# Design review: a nanobody against a bacteriophage QLRG family DNA packaging protein

The target was a bacteriophage QLRG family DNA packaging protein from Clostridia.

Target sequence: MVSLNETKAFLRIDSSHEDALITSFITSAEDIVESVLRYPLSDFLLDGGTLPELVKTTVWYVVSQFYEFRENVDIRKLTETASLLLTSYRRKEW

Starting nanobody, numbered sequentially along the chain: QVQLVESGGGLVQAEGSLRLSCLVSGDVFDVISMGWYRQAPGKQREFVARIRSSGRTDYADSVRGRFTISKDNSKKTLYLQMGSLQPEDTAVYYCRLLASRLYWGQGTQVTVSS

In silico complex, binder last:
Amino acid sequence: MVSLNETKAFLRIDSSHEDALITSFITSAEDIVESVLRYPLSDFLLDGGTLPELVKTTVWYVVSQFYEFRENVDIRKLTETASLLLTSYRRKEW
Amino acid sequence: QVQLVESGGGLVQAEGSLRLSCLVSGDVFDVISMGWYRQAPGKQREFVARIRSSGRTDYADSVRGRFTISKDNSKKTLYLQMGSLQPEDTAVYYCRLLASRLYWGQGTQVTVSS
Repeated sequence: MVSLNETKAFLRIDSSHEDALITSFITSAEDIVESVLRYPLSDFLLDGGTLPELVKTTVWYVVSQFYEFRENVDIRKLTETASLLLTSYRRKEW
Repeated sequence: QVQLVESGGGLVQAEGSLRLSCLVSGDVFDVISMGWYRQAPGKQREFVARIRSSGRTDYADSVRGRFTISKDNSKKTLYLQMGSLQPEDTAVYYCRLLASRLYWGQGTQVTVSS
């Protein structure tokens, strides 16, 4: 759902030799953001099929942390940060 | 401490089936998702399948319809049922756990002969 090419642009990565690794980080980041939002990411798509900018930027932030810290990433703290960033998109009625 | 132990790999003829298992040992909390990745010689590791804590699953296009991911929480085990295997499925298959940390297993070899 989140684009590999846009993610690489956000991370300022020009080569393709880490594309599979970055794709795996995108997958993990989407799972984390989805767990914070408590709904599939597809439920937040705008008209035209794009995610809201804050949601997409949060995914990119999470990918950046996986890219920097790899196996040492602290997912608990990362999830807390994502939750704070996405307060306006969480469905509190539930 | 948390470890992932894959099993069930081996040699199988084309069109055959295998079931991979991944046992999660140790105390793990806040499980977000689990999945399978694979790496063929000389290639990058690629996504195969994942299952989220909600039960929603995703598959790579290359395995959709042939592979089924599932989990048994009581046994702390993730499964990958692989059917209609082709030589192109030959790889080391890795279990992944996304929880308080990101965990990887050591991998299990799957070899599909023609």

All structures were computed, and all binding outcomes were predictions drawn from them rather than measurements.

## The contacts around target Asp31

Trial 1 made p.Arg50Phe in CDR2. The arginine had formed salt bridges with target Glu30 and Asp31, hydrogen-bonded to the Thr27 backbone and packed against Thr27 and Asp31. Built from the starting design, the variant was predicted to be much the weaker binder. It could not be placed reliably, plausibly because a phenyl ring offers acidic residues neither charge nor hydrogen bonds.

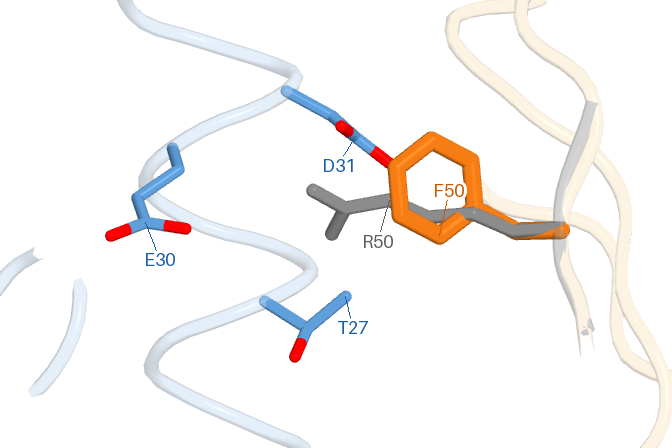
The p.Arg50Phe variant laid onto the earlier pose by target Thr27, Glu30 and Asp31, with the old side chain gray, the new one orange and target residues blue. The close-ups each come from a single predicted structure, whose polar contacts are dashed; the discussion ignores those that don't recur across predictions.

Trial 2, p.Ser33Ala, changed a CDR1 serine that hydrogen-bonded to and lay against target Asp31. Relative to the starting design, still the current lead, it was predicted to bind worse. No dependable pose emerged. Alanine lacks only the hydroxyl, which suggested that the hydrogen bond mattered.

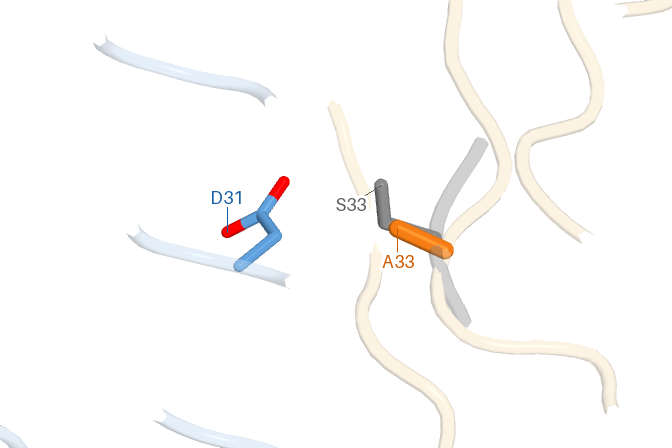
The p.Ser33Ala mutation beside target Asp31.

## Binder position 98 and its neighbors

Trial 3 combined p.Arg50Tyr + p.Arg52His + p.Leu98Gln. Besides Arg50, it replaced Arg52, which paired with target Asp31 and Glu34, and CDR3 Leu98, which packed against target Ser28, Ile32 and Ile75. In the prediction, the set seemed to hurt binding badly, and the pose was unresolved. Lost positive charge and a polar amide against isoleucines were both possible causes.

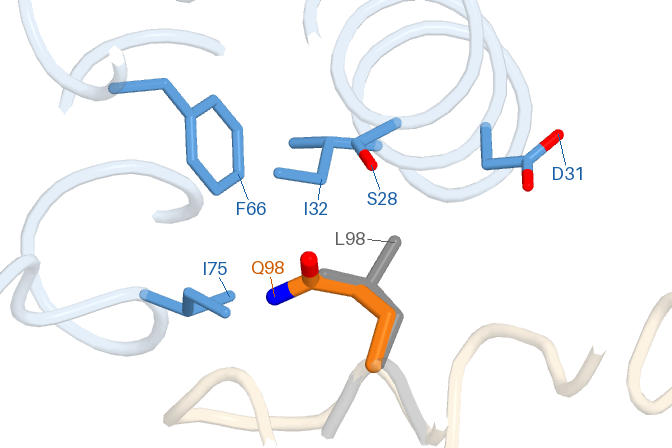
The p.Leu98Gln mutation, laid onto the earlier pose, among target Ser28, Asp31, Ile32, Phe66 and Ile75.

Trial 4 made p.Ile32Leu + p.Leu98Ala + p.Arg101Lys. Binder Ile32 had rested on target Asp31 and Ile32, Leu98 on the nonpolar patch, and Arg101 had hydrogen-bonded to the target's Glu71 backbone. The variant was expected to come out far behind the current lead. Its placement was uncertain. Alanine may have left a gap in the packing, though no mutation was isolated.

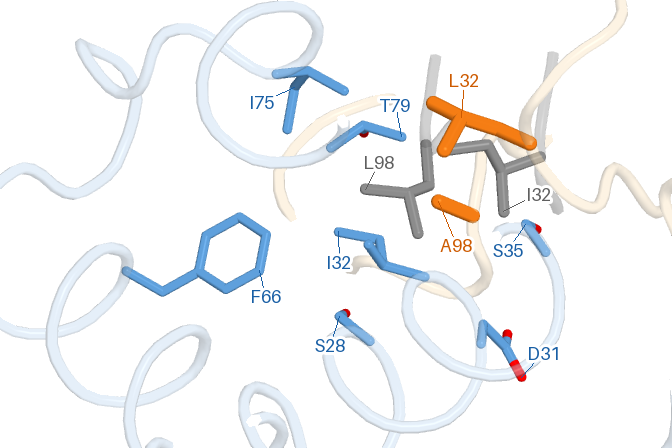
The p.Ile32Leu and p.Leu98Ala mutations near target Ser28, Asp31, Ile32, Phe66 and Ile75.

Trial 5 introduced p.Val28Thr + p.Asp58Ser + p.Leu98Ile. Of the old residues, only Leu98 touched the target consistently. The variant was predicted to bind more avidly and became the current lead. Ile98 kept the leucine's partners, while binder Thr28 and Ser58 made no lasting contact. Binder Ile32 gained packing on target Ser35, and Arg50 lost its backbone hydrogen bond. Removing an aspartate near an acidic target may have helped, but the credit could not be divided.

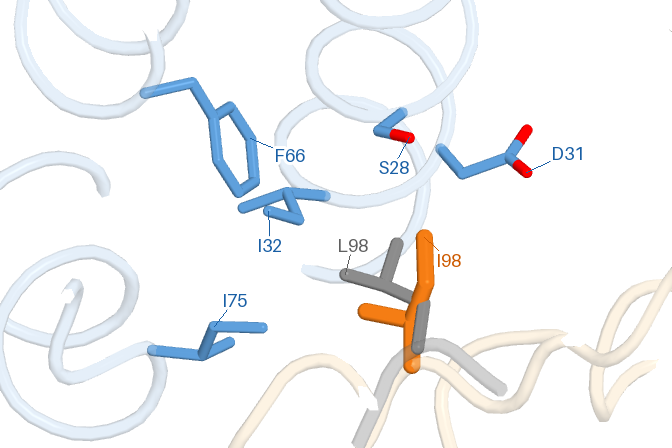
The p.Leu98Ile mutation against target Ser28, Asp31, Ile32, Phe66 and Ile75.

## The target helix from Ser28 to Glu34

Trial 6 made p.Arg96Tyr in CDR3, replacing an arginine that hydrogen-bonded to target Ser28 and formed a salt bridge with Asp31. Built from the current lead, the variant was predicted to be much the stronger binder and was carried forward. Tyr96 had no persistent target contact, and Arg50 lost its salt bridge to Glu30, so the contacts did not explain the gain. Perhaps Arg96 had crowded the other arginines around Asp31, or tyrosine supported the loop better.

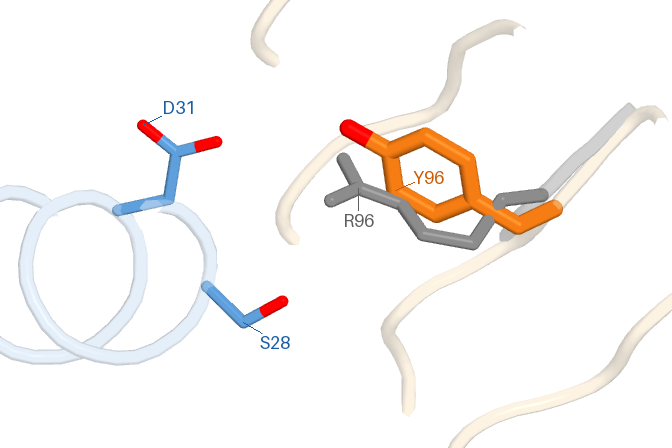
The p.Arg96Tyr mutation near target Ser28 and Asp31.

Trial 7, p.Arg52Tyr, replaced the CDR2 arginine that lay against target Asp31 and paired with both Asp31 and Glu34. Relative to the current lead, its predicted binding was far worse. The model did not settle on a pose, likely because a neutral ring could not replace the salt bridges.

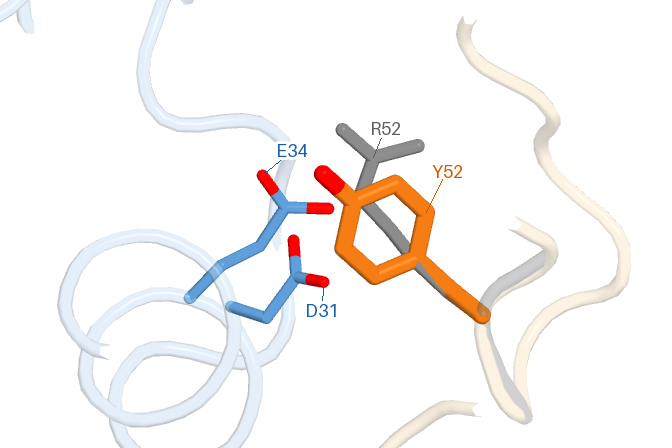
The p.Arg52Tyr variant laid onto the earlier pose beside target Asp31 and Glu34.

Trial 8, p.Ser33Lys, returned to the serine hydrogen-bonded to target Asp31. Computationally, it seemed to hurt binding severely, leaving no reliable complex. Although lysine complements aspartate in charge, it was probably too long for this site. Together with the alanine result, this pointed to a need for a small hydrogen-bond donor.

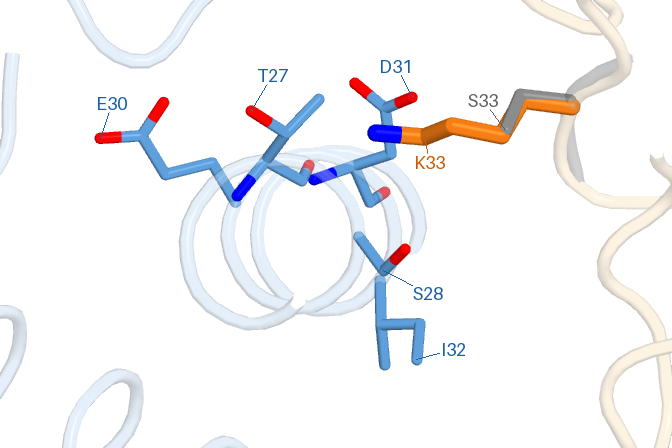
The p.Ser33Lys variant laid onto the earlier pose near target Thr27, Ser28, Glu30, Asp31 and Ile32.

## Across the CDR loops

Trial 9 combined p.Asp30Asn + p.Ala99Gly + p.Ser100Asp. Binder Asp30 had no stable contact in the current lead, Ala99 grazed target Ile75, and Ser100 shared a backbone-to-backbone hydrogen bond with Ile75. The variant was expected to finish far behind, and its pose was uncertain. Glycine may have loosened CDR3, or the new charge may have been poorly accommodated.

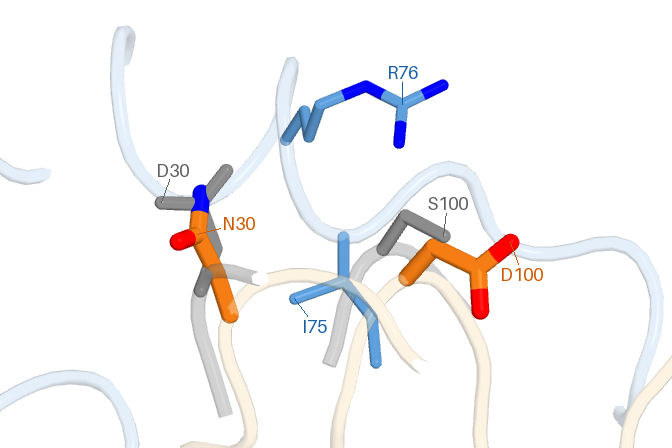
The p.Ser100Asp and p.Asp30Asn mutations near target Ile75 and Arg76.

Trial 10 made p.Ser33Ala + p.Ser53Asp + p.Tyr96Arg. Ser33 had bonded to target Asp31, whereas Ser53 and Tyr96 had no regular partners. The variant was predicted to bind much less avidly than the current lead. Ala33 kept the packing but lost the hydrogen bond, and Asp53 made no lasting contact. Arg96 regained its bonds to Ser28 and Asp31, and Arg50 its bond to the Thr27 backbone. The result fitted the earlier single changes at 33 and 96, and showed that restored polar contacts did not guarantee a better prediction.

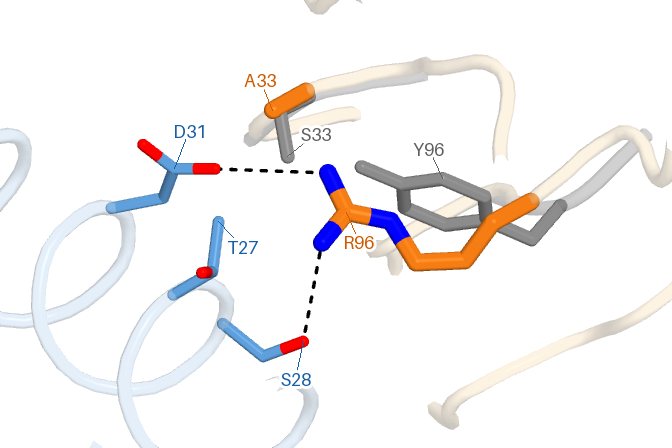
The p.Ser33Ala and p.Tyr96Arg mutations near target Thr27, Ser28 and Asp31.

Trial 11 combined p.Arg52Trp + p.Ala99Gly + p.Leu102Glu. Arg52 had paired with target Asp31 and Glu34, Ala99 had brushed Ile75, and Leu102 had packed against Phe66. Built from the current lead, this was predicted to be the weaker binder by far, with no trustworthy pose. Losing Arg52 could have sufficed, and glutamate was also an unlikely partner for phenylalanine.

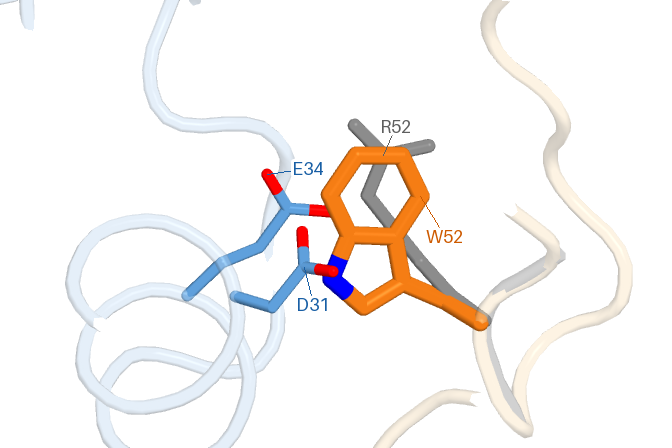
The p.Arg52Trp mutation, laid onto the earlier pose, beside target Asp31 and Glu34.

Trial 12 made p.Ile32Tyr + p.Ser33Arg + p.Ile98His. Binder Ile32 had packed against target Asp31, Ile32 and Ser35, Ser33 had bonded to Asp31, and Ile98 had rested on Ser28, Ile32 and Ile75. Relative to the current lead, the variant was expected to bind much worse. It had no well-defined pose, perhaps because the bulkier side chains overfilled the interface.

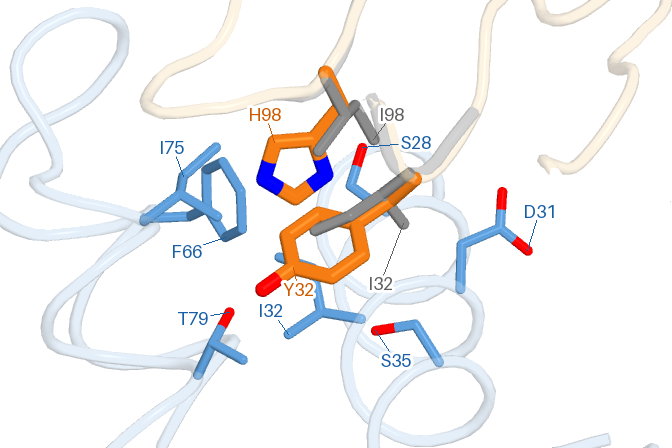
The p.Ile32Tyr and p.Ile98His mutations, laid onto the earlier pose, near target Ser28, Asp31, Ile32, Ser35 and Ile75.

Trial 13, p.Arg52Lys, kept a positive charge where arginine had bridged target Asp31 and Glu34. In the model, it seemed to hurt binding greatly, and placement was unreliable. Charge alone was apparently insufficient: arginine's broad guanidinium group may have reached both carboxylates in a way lysine's amine could not.

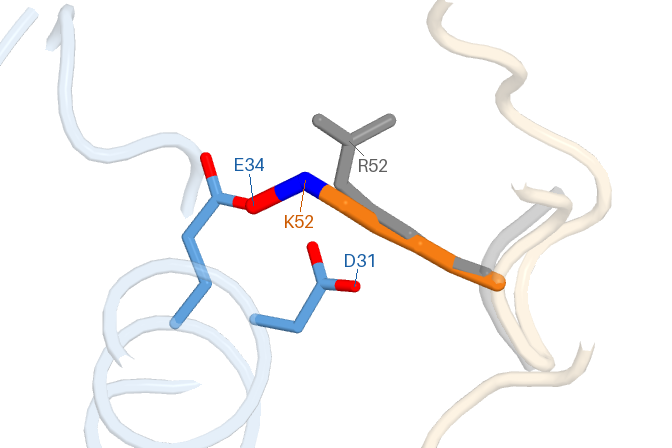
The p.Arg52Lys mutation beside target Asp31 and Glu34.

## CDR3 and the target near Ile75

Trial 14, p.Ile98Leu, restored the original residue where isoleucine had packed against target Ser28, Ile32 and Ile75. It was expected to come out ahead and became the current lead. The partners were unchanged, so leucine's branching may simply have fitted better. This hinted that the gain in trial 5 had come from the other mutations, although position 96 had since changed.

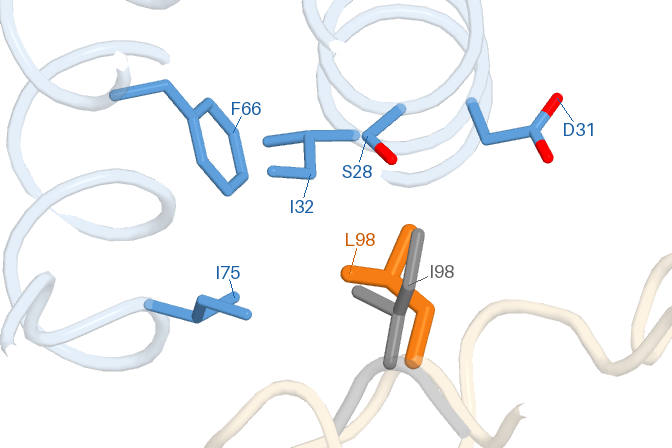
The p.Ile98Leu mutation against target Ser28, Asp31, Ile32, Phe66 and Ile75.

Trial 15, p.Arg101Ile, replaced an arginine that now only skimmed target Glu71, Asn72, Val73 and Ile75. The variant was predicted to bind far less avidly and could not be positioned with confidence. Such light contacts did not explain the loss, though longer-range attraction to the acidic target may have mattered.

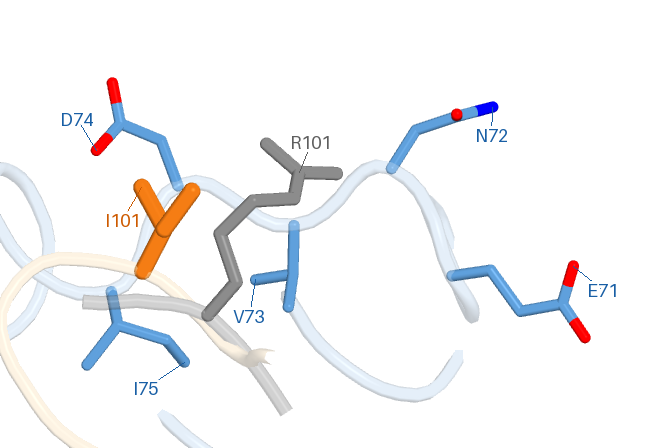
The p.Arg101Ile mutation beside target residues Glu71 to Ile75.

Trial 16 combined p.Ile32Leu + p.Ser100His + p.Arg101Lys. Binder Ile32 had packed against target Asp31, Ile32 and Ser35, Ser100 had bonded to the Ile75 backbone, and Arg101 had brushed the adjoining loop. Built from the current lead, the variant was computed to be much the weaker binder. His100 kept the backbone bond and Lys101 stayed in light contact, but Leu32 retained only target Ile32. That reduced packing was a plausible but unisolated cause.

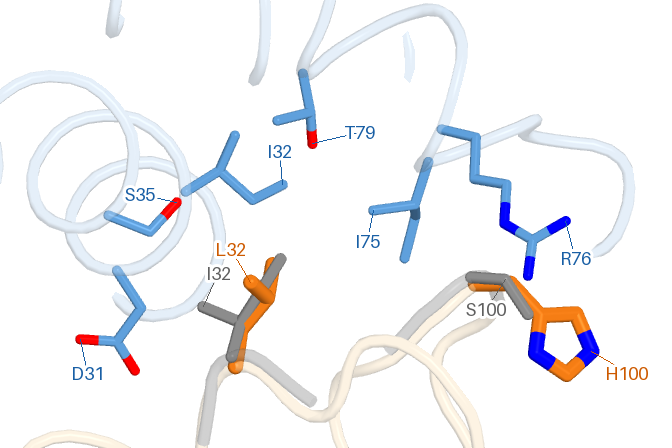
The p.Ile32Leu and p.Ser100His mutations near target Asp31, Ile32, Ser35, Ile75 and Arg76.

## Binder positions 50 and 32

Trial 17, p.Arg50Gln, replaced an arginine that packed against target Thr27 and Asp31 and formed a salt bridge with Asp31. Relative to the current lead, it was predicted to bind far worse. The nanobody adopted a different pose, with Gln50 hydrogen-bonding to target Thr57 and the Glu53 backbone and packing against Leu54. Like the phenylalanine result, this suggested that Arg50 anchored the original pose.

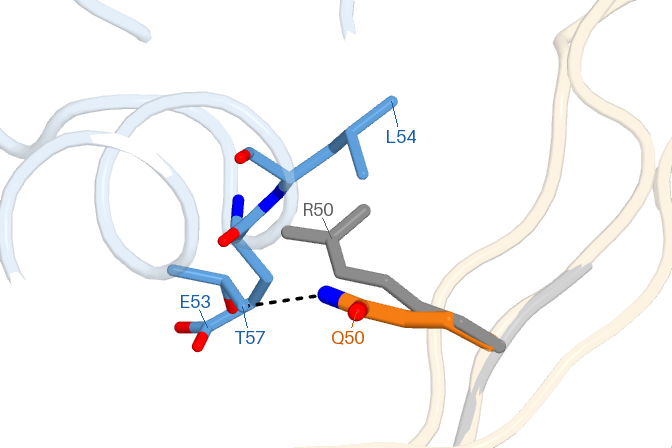
The p.Arg50Gln mutation near target Glu53, Leu54 and Thr57, with the old binder laid onto the new pose.

Trial 18, p.Ile32Glu, changed the binder isoleucine resting on target Asp31, Ile32 and Ser35. By prediction, it seemed to hurt binding sharply, and no credible pose was found. Glutamate probably both sacrificed nonpolar packing and repelled Asp31.

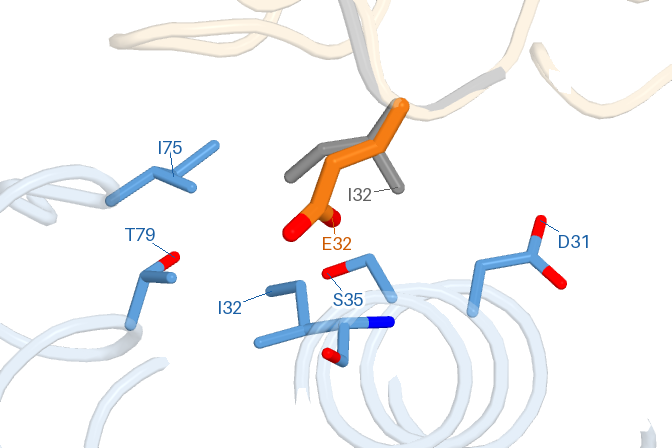
The p.Ile32Glu variant laid onto the earlier pose near target Asp31, Ile32, Ser35, Ile75 and Thr79.

## The interface as a whole

The best design was the lead from trial 14, carrying p.Val28Thr + p.Asp58Ser + p.Arg96Tyr. It was predicted to bind far better than the starting design, with a confidently modeled interface.

Final sequence: QVQLVESGGGLVQAEGSLRLSCLVSGDTFDVISMGWYRQAPGKQREFVARIRSSGRTSYADSVRGRFTISKDNSKKTLYLQMGSLQPEDTAVYYCYLLASRLYWGQGTQVTVSS

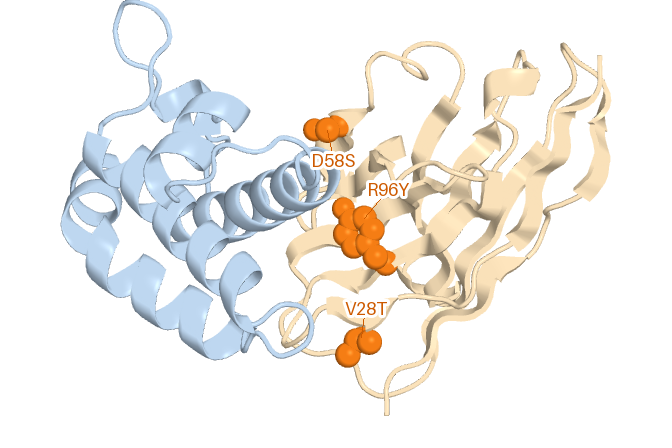
The final complex, with the target pale blue, the binder pale orange and side chains that differ from the start as orange spheres.

The predictions favored an interface centered on target Asp31 and Glu34, met by arginines at binder positions 50 and 52 and a small hydroxyl at 33. Beside these, they favored aliphatic packing, with binder Ile32 and Leu98 on target Ile32 and Leu98 also reaching Ile75. They preferred tyrosine to arginine at 96 and arginine to isoleucine at 101, for reasons the contacts left unclear. Binder Thr28 and Ser58 were supported only jointly.

The final model also joined binder Ser100 to target Ile75 through their backbones and paired binder Asp30 with target Arg76. Binder Arg56 met Glu34 and Pro40, Tyr37 met Ser24, and Gln44 met His17 and Ala20. None of these positions was varied alone.

The predictions argued against neutral replacements at 50 or 52, lysine at 52, long basic side chains at 33 and an acid at 32. Polar or very small residues at 98 also fared poorly, though only in combinations. Positive charge appeared to suit this target where its shape and position fitted, and an additional salt bridge was no assurance of better predicted binding.